Side-chain substitutions in a minibinder against the regulatory protein GemA

The surface that the binder covered on GemA, a regulatory protein from Gammaproteobacteria, comprised an N-terminal helix, an exposed strand leading into a basic loop, and a helical region near the C-terminus. The 63-residue minibinder paired its first strand with the target strand and laid its sheet and helix against the neighbouring helices. All structures and binding outcomes described here were computed predictions, not measurements.

Target sequence: MRLSKSRYIQLIHIAKTQLAWDDELYRSILMTLTSKSSCKEMTVPELDRVLEHMKSKGFKPVSKKRGKGRNSPISRDRAPGEKTPLDKLRQTWIEMAHGGYLRDGSEQALLTWSKNQAKRFNRGVAVERLEWLDDSVLILLIEQLKKWYQRLVKQEELANG

Starting binder sequence: GVEFTQEALDVAEDLMDAFPEADEFVAVAFEDPETGNPYYIFAFFRLDEDGDEFVATFTWYEN

Folding the sequences together gives this model.
């Protein structure tokens, strides 16, 4: 299956970052390989040549198609009464606060944390209420909060052990 | 090949649920030059009969 230009361009930009090429080096290499200074001007074969060169210089992507994950079994669908993403986020925050892991367990502190984290997903949001967050953003926030919680619990166990 | 921690692969699989239109991810591992700790960029794509389309990226710091 041939990759689209969009996919090539995205992978080349990620490769530039992994190889730590500054703009000057990047542009010179593009010119050397294709006589063009912008990926948008290139054909698919030219983009492939650039990406293959970057792989030869150490770019090492790994790809995986959607499959059975270590998530819950597919046959176990979400029950009617299953908590919403916002409910899950709030519950995790409340549990962390109850455990003494948060200096400020308030809803406002959760909103502030959520907005700062959403910027890291390239999903910066200007909301005044958690209820206004999109479900896709909330799912990402839940994953980050659970990881932070796990780290705090582990840190406490090491300090007490 | 690049070796990924099981935790990074778990995160990538969970993130596929956050991007329901995505059919594939591409993961790239990085080393933070200041700490030596790994971090990852995941790029998510939708695969159609006519080609693929970029959906999103997500950067994840293991620590």

Each trial altered the current lead, initially the starting design, and was ranked against it. All substitutions were in the binder.

Predicted binding after V28Y+N63E was worse than that of the starting design. Binder Val28, on the first strand, had nestled among target Ile14, Gln18, Phe59 and Pro61, whereas the binder's terminal Asn63 had no steady partner. The variant could not be placed reliably. Tyrosine may have overfilled the pocket, although the substitutions were not tested separately.

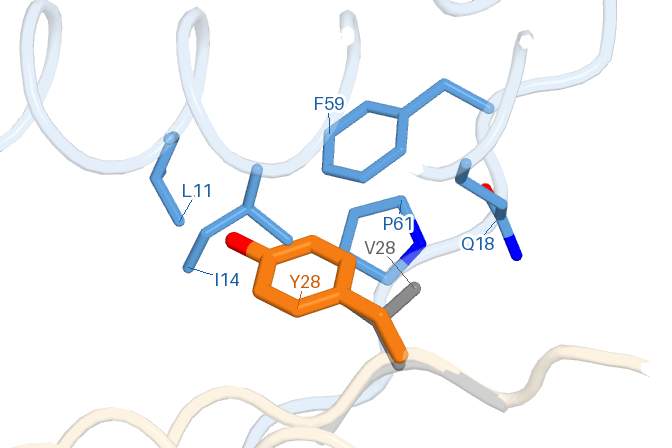
V28Y, with the old side chain in gray, the new in orange, and target Leu11, Ile14, Gln18, Phe59 and Pro61 in blue. In every panel, a dashed line is a polar contact in that particular model; the text follows the consensus of the predictions, so the two can differ.

The computed outcome for L15I was a gain, and the variant became the current lead. Both side chains at this helix position rested against target Leu140, and binder Asp14 acquired a salt bridge to target Lys147. The differently branched isoleucine perhaps adjusted the seating of the helix while preserving its hydrophobic contact.

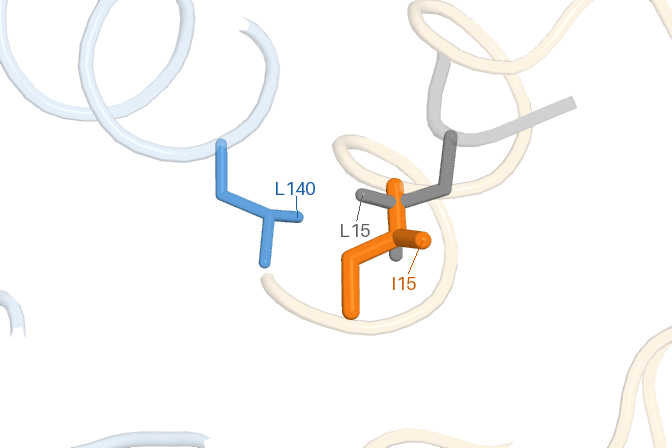
L15I beside target Leu140.

F30I+D48Y rendered the binder more potent in the prediction, and both substitutions were carried forward. On the first strand, Ile30 retained the phenylalanine's contacts with target Thr17 and Gln18. On the second, position 48 exchanged a salt bridge with target Arg70 for packing against Arg70, Ser72 and Pro73. Either change could have been responsible.

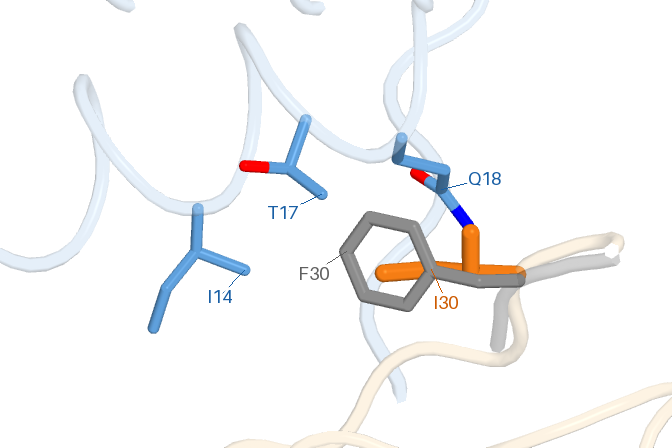
F30I with target Ile14, Thr17 and Gln18.

With E49Y included, the binder was expected to underperform the current lead by a wide margin. Binder Glu49, in a loop, had shared a main-chain hydrogen bond with target Arg70, and the variant had no dependable binding mode. That bond alone did not explain why the side chain mattered.

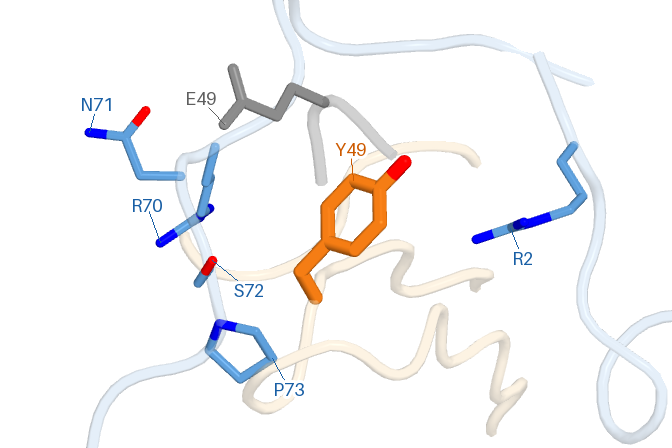
E49Y with target Arg2, Arg70, Asn71, Ser72 and Pro73.

D14Y+V28H gave a modelled affinity that was severely compromised. Replacing Asp14 on the binder helix removed a like charge near target Glu143, yet no convincing complex emerged. As in the V28Y trial, a larger, more polar ring had replaced Val28, which suggested, without proving, that its pocket required a compact hydrophobe.

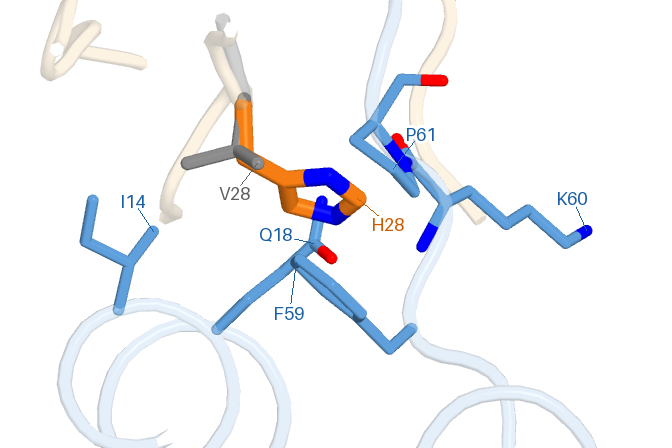
V28H among target Ile14, Gln18, Phe59, Lys60 and Pro61.

Predicted binding after A29Y+F45D was far worse than that of the current lead. The backbone of binder Ala29 had hydrogen-bonded to target Gln18, and Phe45, on the binder's second strand, had lain against target Arg7. The variant's placement was uncertain; added bulk at 29 and lost aromatic packing at 45 were both plausible causes.

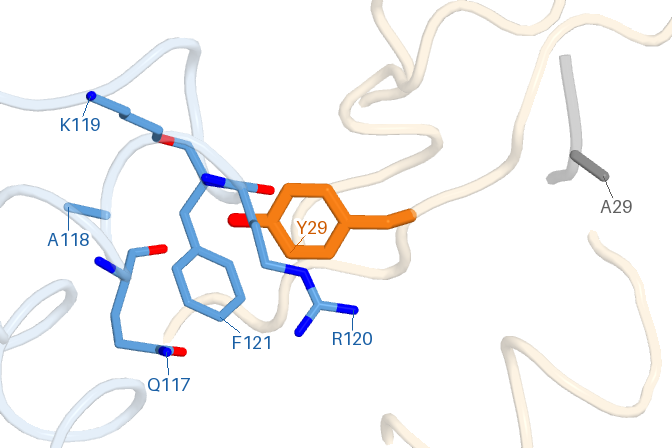
A29Y with the target segment from Gln117 to Phe121.

For D23W+D52Q, the computed outcome was a loss. Binder position 23 kept its backbone bond to target Arg66 but traded a salt bridge with target Arg70 for packing. On the binder's third strand, Gln52 offered target Arg7 a hydrogen bond in place of a salt bridge. Removing two acids from this basic surface may have been costly, although neither was isolated.

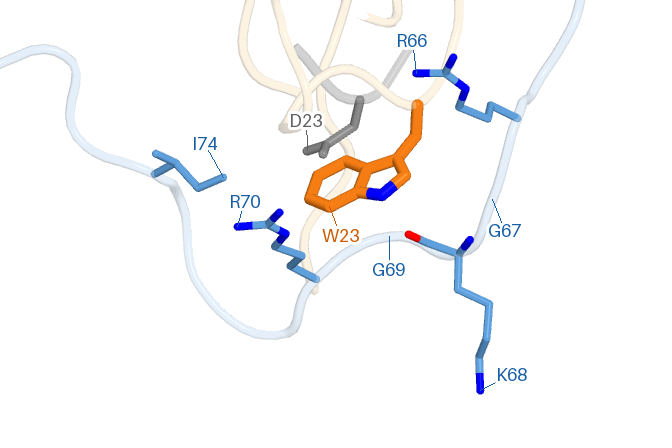
D23W with target Arg66 through Arg70, and Ile74.

R46W left the binder far less potent in the prediction. Arg46, on its second strand, had touched target Arg70 despite the like charges of Arg70 and nearby Arg76. Tryptophan removed that repulsion but yielded no reliable complex, so the long, flexible arginine may have fitted better than its charge implied.

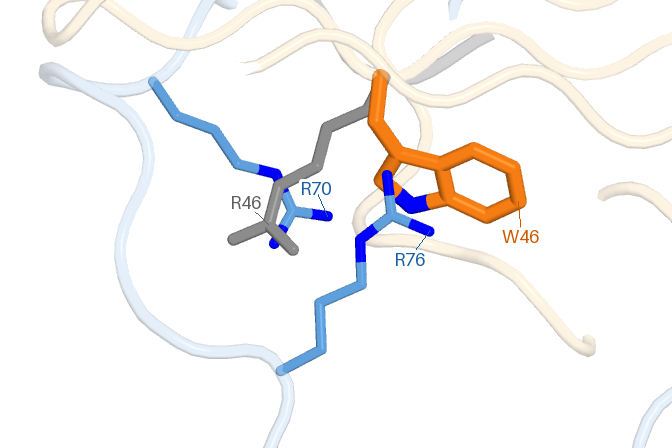
R46W beside target Arg70 and Arg76.

Carrying L47V, the binder was expected to fall behind the current lead. Its second-strand Leu47 had contacted target Lys65 and bonded to target Arg70 through the main chain. Valine met target Met1 instead, and binder Tyr61 left target Arg120. The shorter side chain probably supported the basic segment less well.

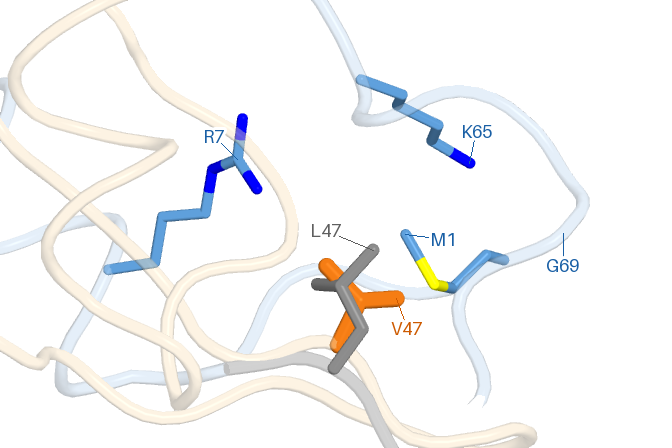
L47V with target Met1, Arg7, Lys65 and Gly69.

F4V gave a greatly improved predicted affinity and was retained in the current lead. This binder loop position still touched target Val62, while new contacts appeared elsewhere: binder Val26 met target Pro61, binder Phe45 reached target Leu11, and the backbone of binder Phe54 bonded to target Ser6. The smaller hydrophobe may have let the sheet settle more closely.

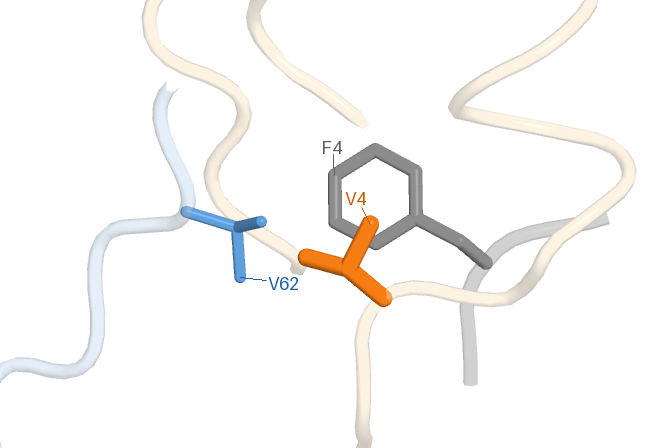
F4V beside target Val62.

Modelled binding after E49R was much worse than that of the current lead. Neither residue at this loop position held a steady target contact, but the binder adopted a different orientation. Charge reversal near a basic surface could have contributed, since both this substitution and E49Y removed the acid.

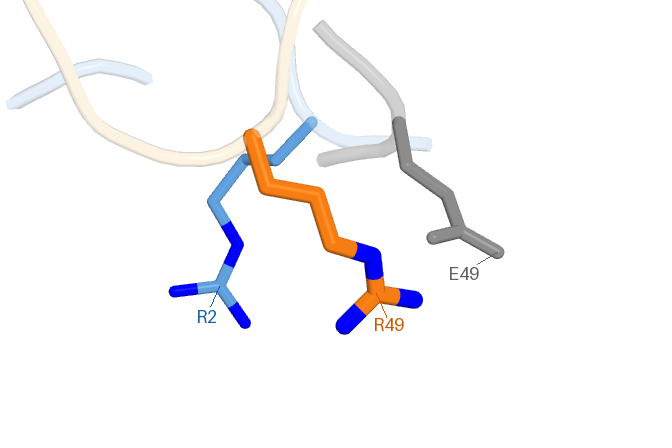
E49R with target Arg2.

The predicted result of Y48D+F54V was a loss. Binder Tyr48 by then only grazed target Ile74, and the restored aspartate found no steady partner. On the third strand, Val54 kept target Gln10 but lost Ser6, while binder Phe45 and Leu47 parted from target Leu11 and Lys65, respectively. Removal of the Phe54 ring seemed the likelier cause, but was not tested alone.

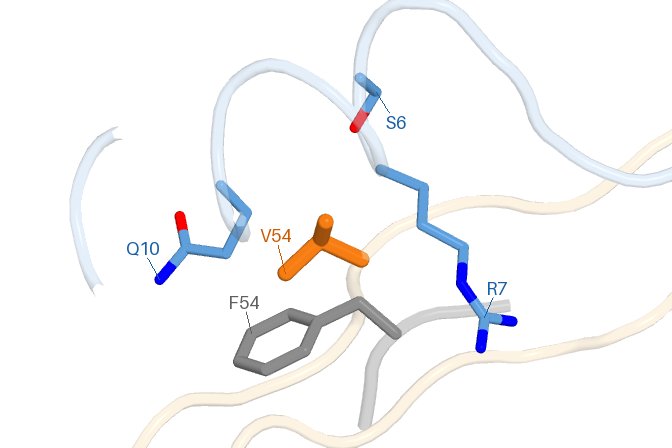
F54V with target Ser6, Arg7 and Gln10.

D52E sharply reduced the binder's computed potency. Glutamate preserved the salt bridge to target Arg7 and hydrogen bonding to Ser4, but no longer touched Leu3. Binder Phe45 also lost target Leu11, and binder Phe54 lost target Ser6. Maintaining the polar contacts with a longer side chain may have displaced the adjoining sheet.

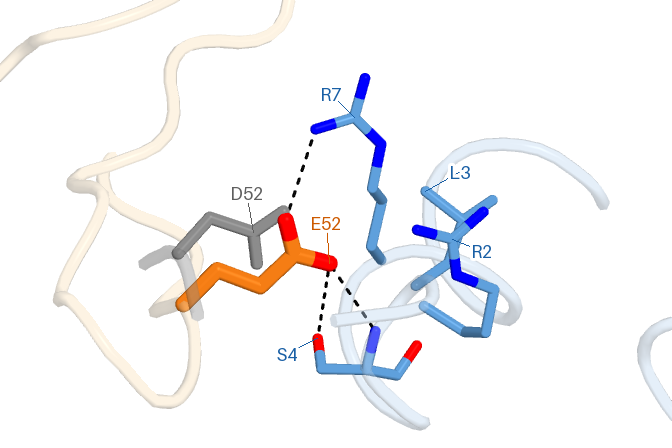
D52E with target Arg2, Leu3, Ser4 and Arg7.

With F45I, the binder was expected to trail far behind the current lead. Isoleucine still contacted target Arg7 but no longer reached Leu11, and binder Phe54 moved from target Ser6 onto Arg7 and Leu11. The ring at 45 apparently supplied reach that an aliphatic replacement lacked.

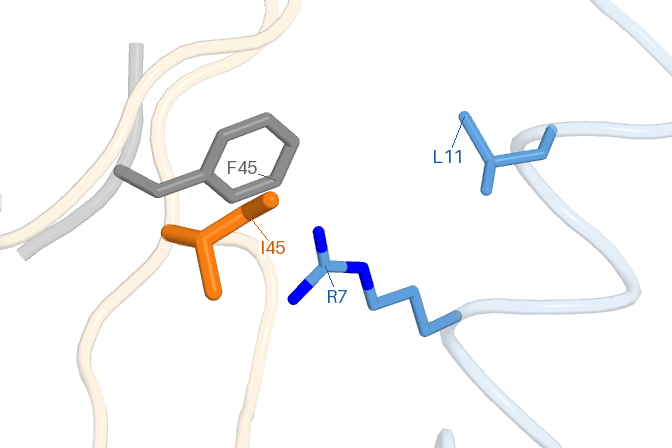
F45I beside target Arg7 and Leu11.

D52Y gave a predicted affinity that was conserved, and the current lead was kept. Tyrosine gave up the bonds to target Ser4 and the salt bridge to Arg7, but still lay against Arg7 and hydrogen-bonded to target Lys65. Binder Phe45 gained target Gln10, while binder Leu47 lost Lys65. Unlike glutamate, tyrosine spared the contacts with target Leu11 and Ser6, which may explain why it was tolerated.

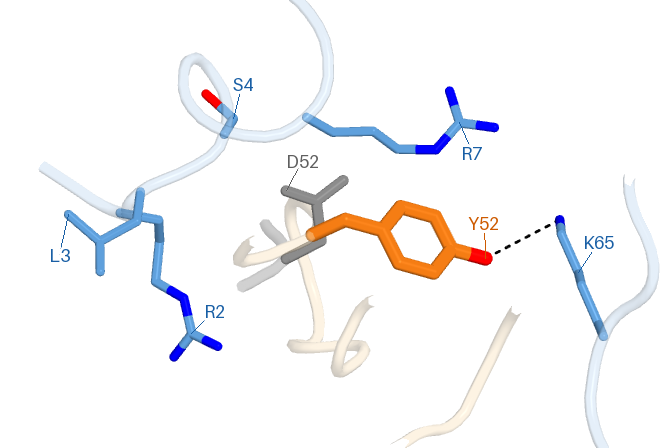
D52Y with target Arg2, Leu3, Ser4, Arg7 and Lys65.

Computed binding after V26A+D52L was worse than that of the current lead. Binder Ala26 only brushed target Leu11 and Pro61, where valine had packed, and binder Leu52 touched target Arg7 without the former polar bonds. The binder shifted, and its Glu24 lost a salt bridge to Arg7. Either substitution could have loosened the fit.

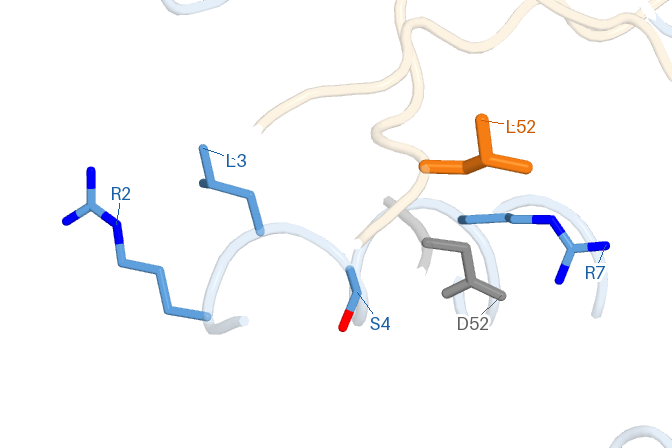
D52L with target Arg2, Leu3, Ser4 and Arg7.

The modelled outcome for F19V was neither gain nor loss, and it was not adopted. Binder Phe19, in the loop after the helix, had contacted target Ile139 and bonded through its backbone to target Arg66; valine merely skimmed Arg66. The binder shifted and shed packing against target Ser6, Phe121 and Ser136. These contacts did not explain the unchanged ranking.

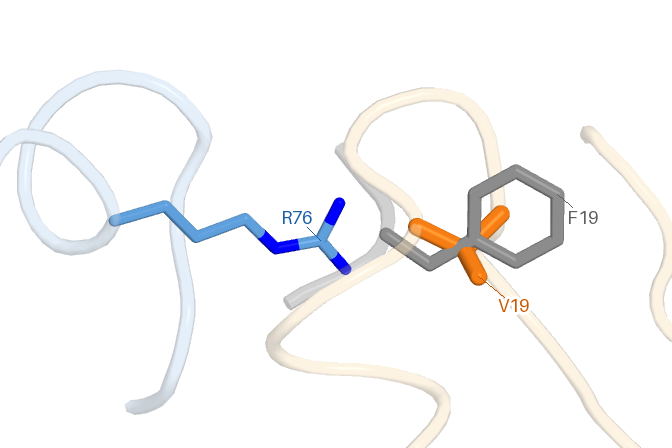
F19V with target Arg76.

The best design overall carried F4V+L15I+F30I+D48Y. Its interface was modelled with confidence, and it was predicted to bind far better than the starting design.

Final binder sequence: GVEVTQEALDVAEDIMDAFPEADEFVAVAIEDPETGNPYYIFAFFRLYEDGDEFVATFTWYEN

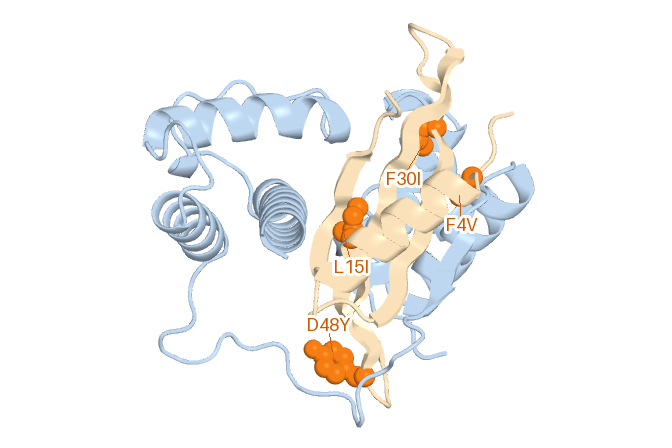
The final complex, with the target in pale blue, the binder in pale orange and the side chains differing from the start as orange spheres.

Taken together, the predictions favored a binder whose Asp23, Phe25 and Ala27 paired through the backbone with target Arg66, Lys64 and Val62. Around that strand they favored compact hydrophobes: valine at binder position 4 against target Val62, isoleucine at 15 against target Leu140 and, on the evidence of paired substitutions only, valines at 26 and 28. The target's N-terminal helix was best served by phenylalanine at binder position 45, and probably at 54, maintaining contact with target Leu11 and Ser6.

Acidic binder residues complemented the basic surface, with Glu13, Asp23 and Glu24 bridging to target Lys64, Arg70 and Arg7, although position 52 accepted tyrosine about as well as aspartate. The predictions disfavored glutamate at 52, isoleucine at 45, tryptophan at 46, valine at 47, tyrosine or arginine in place of Glu49 and, less certainly, bulky rings at 28.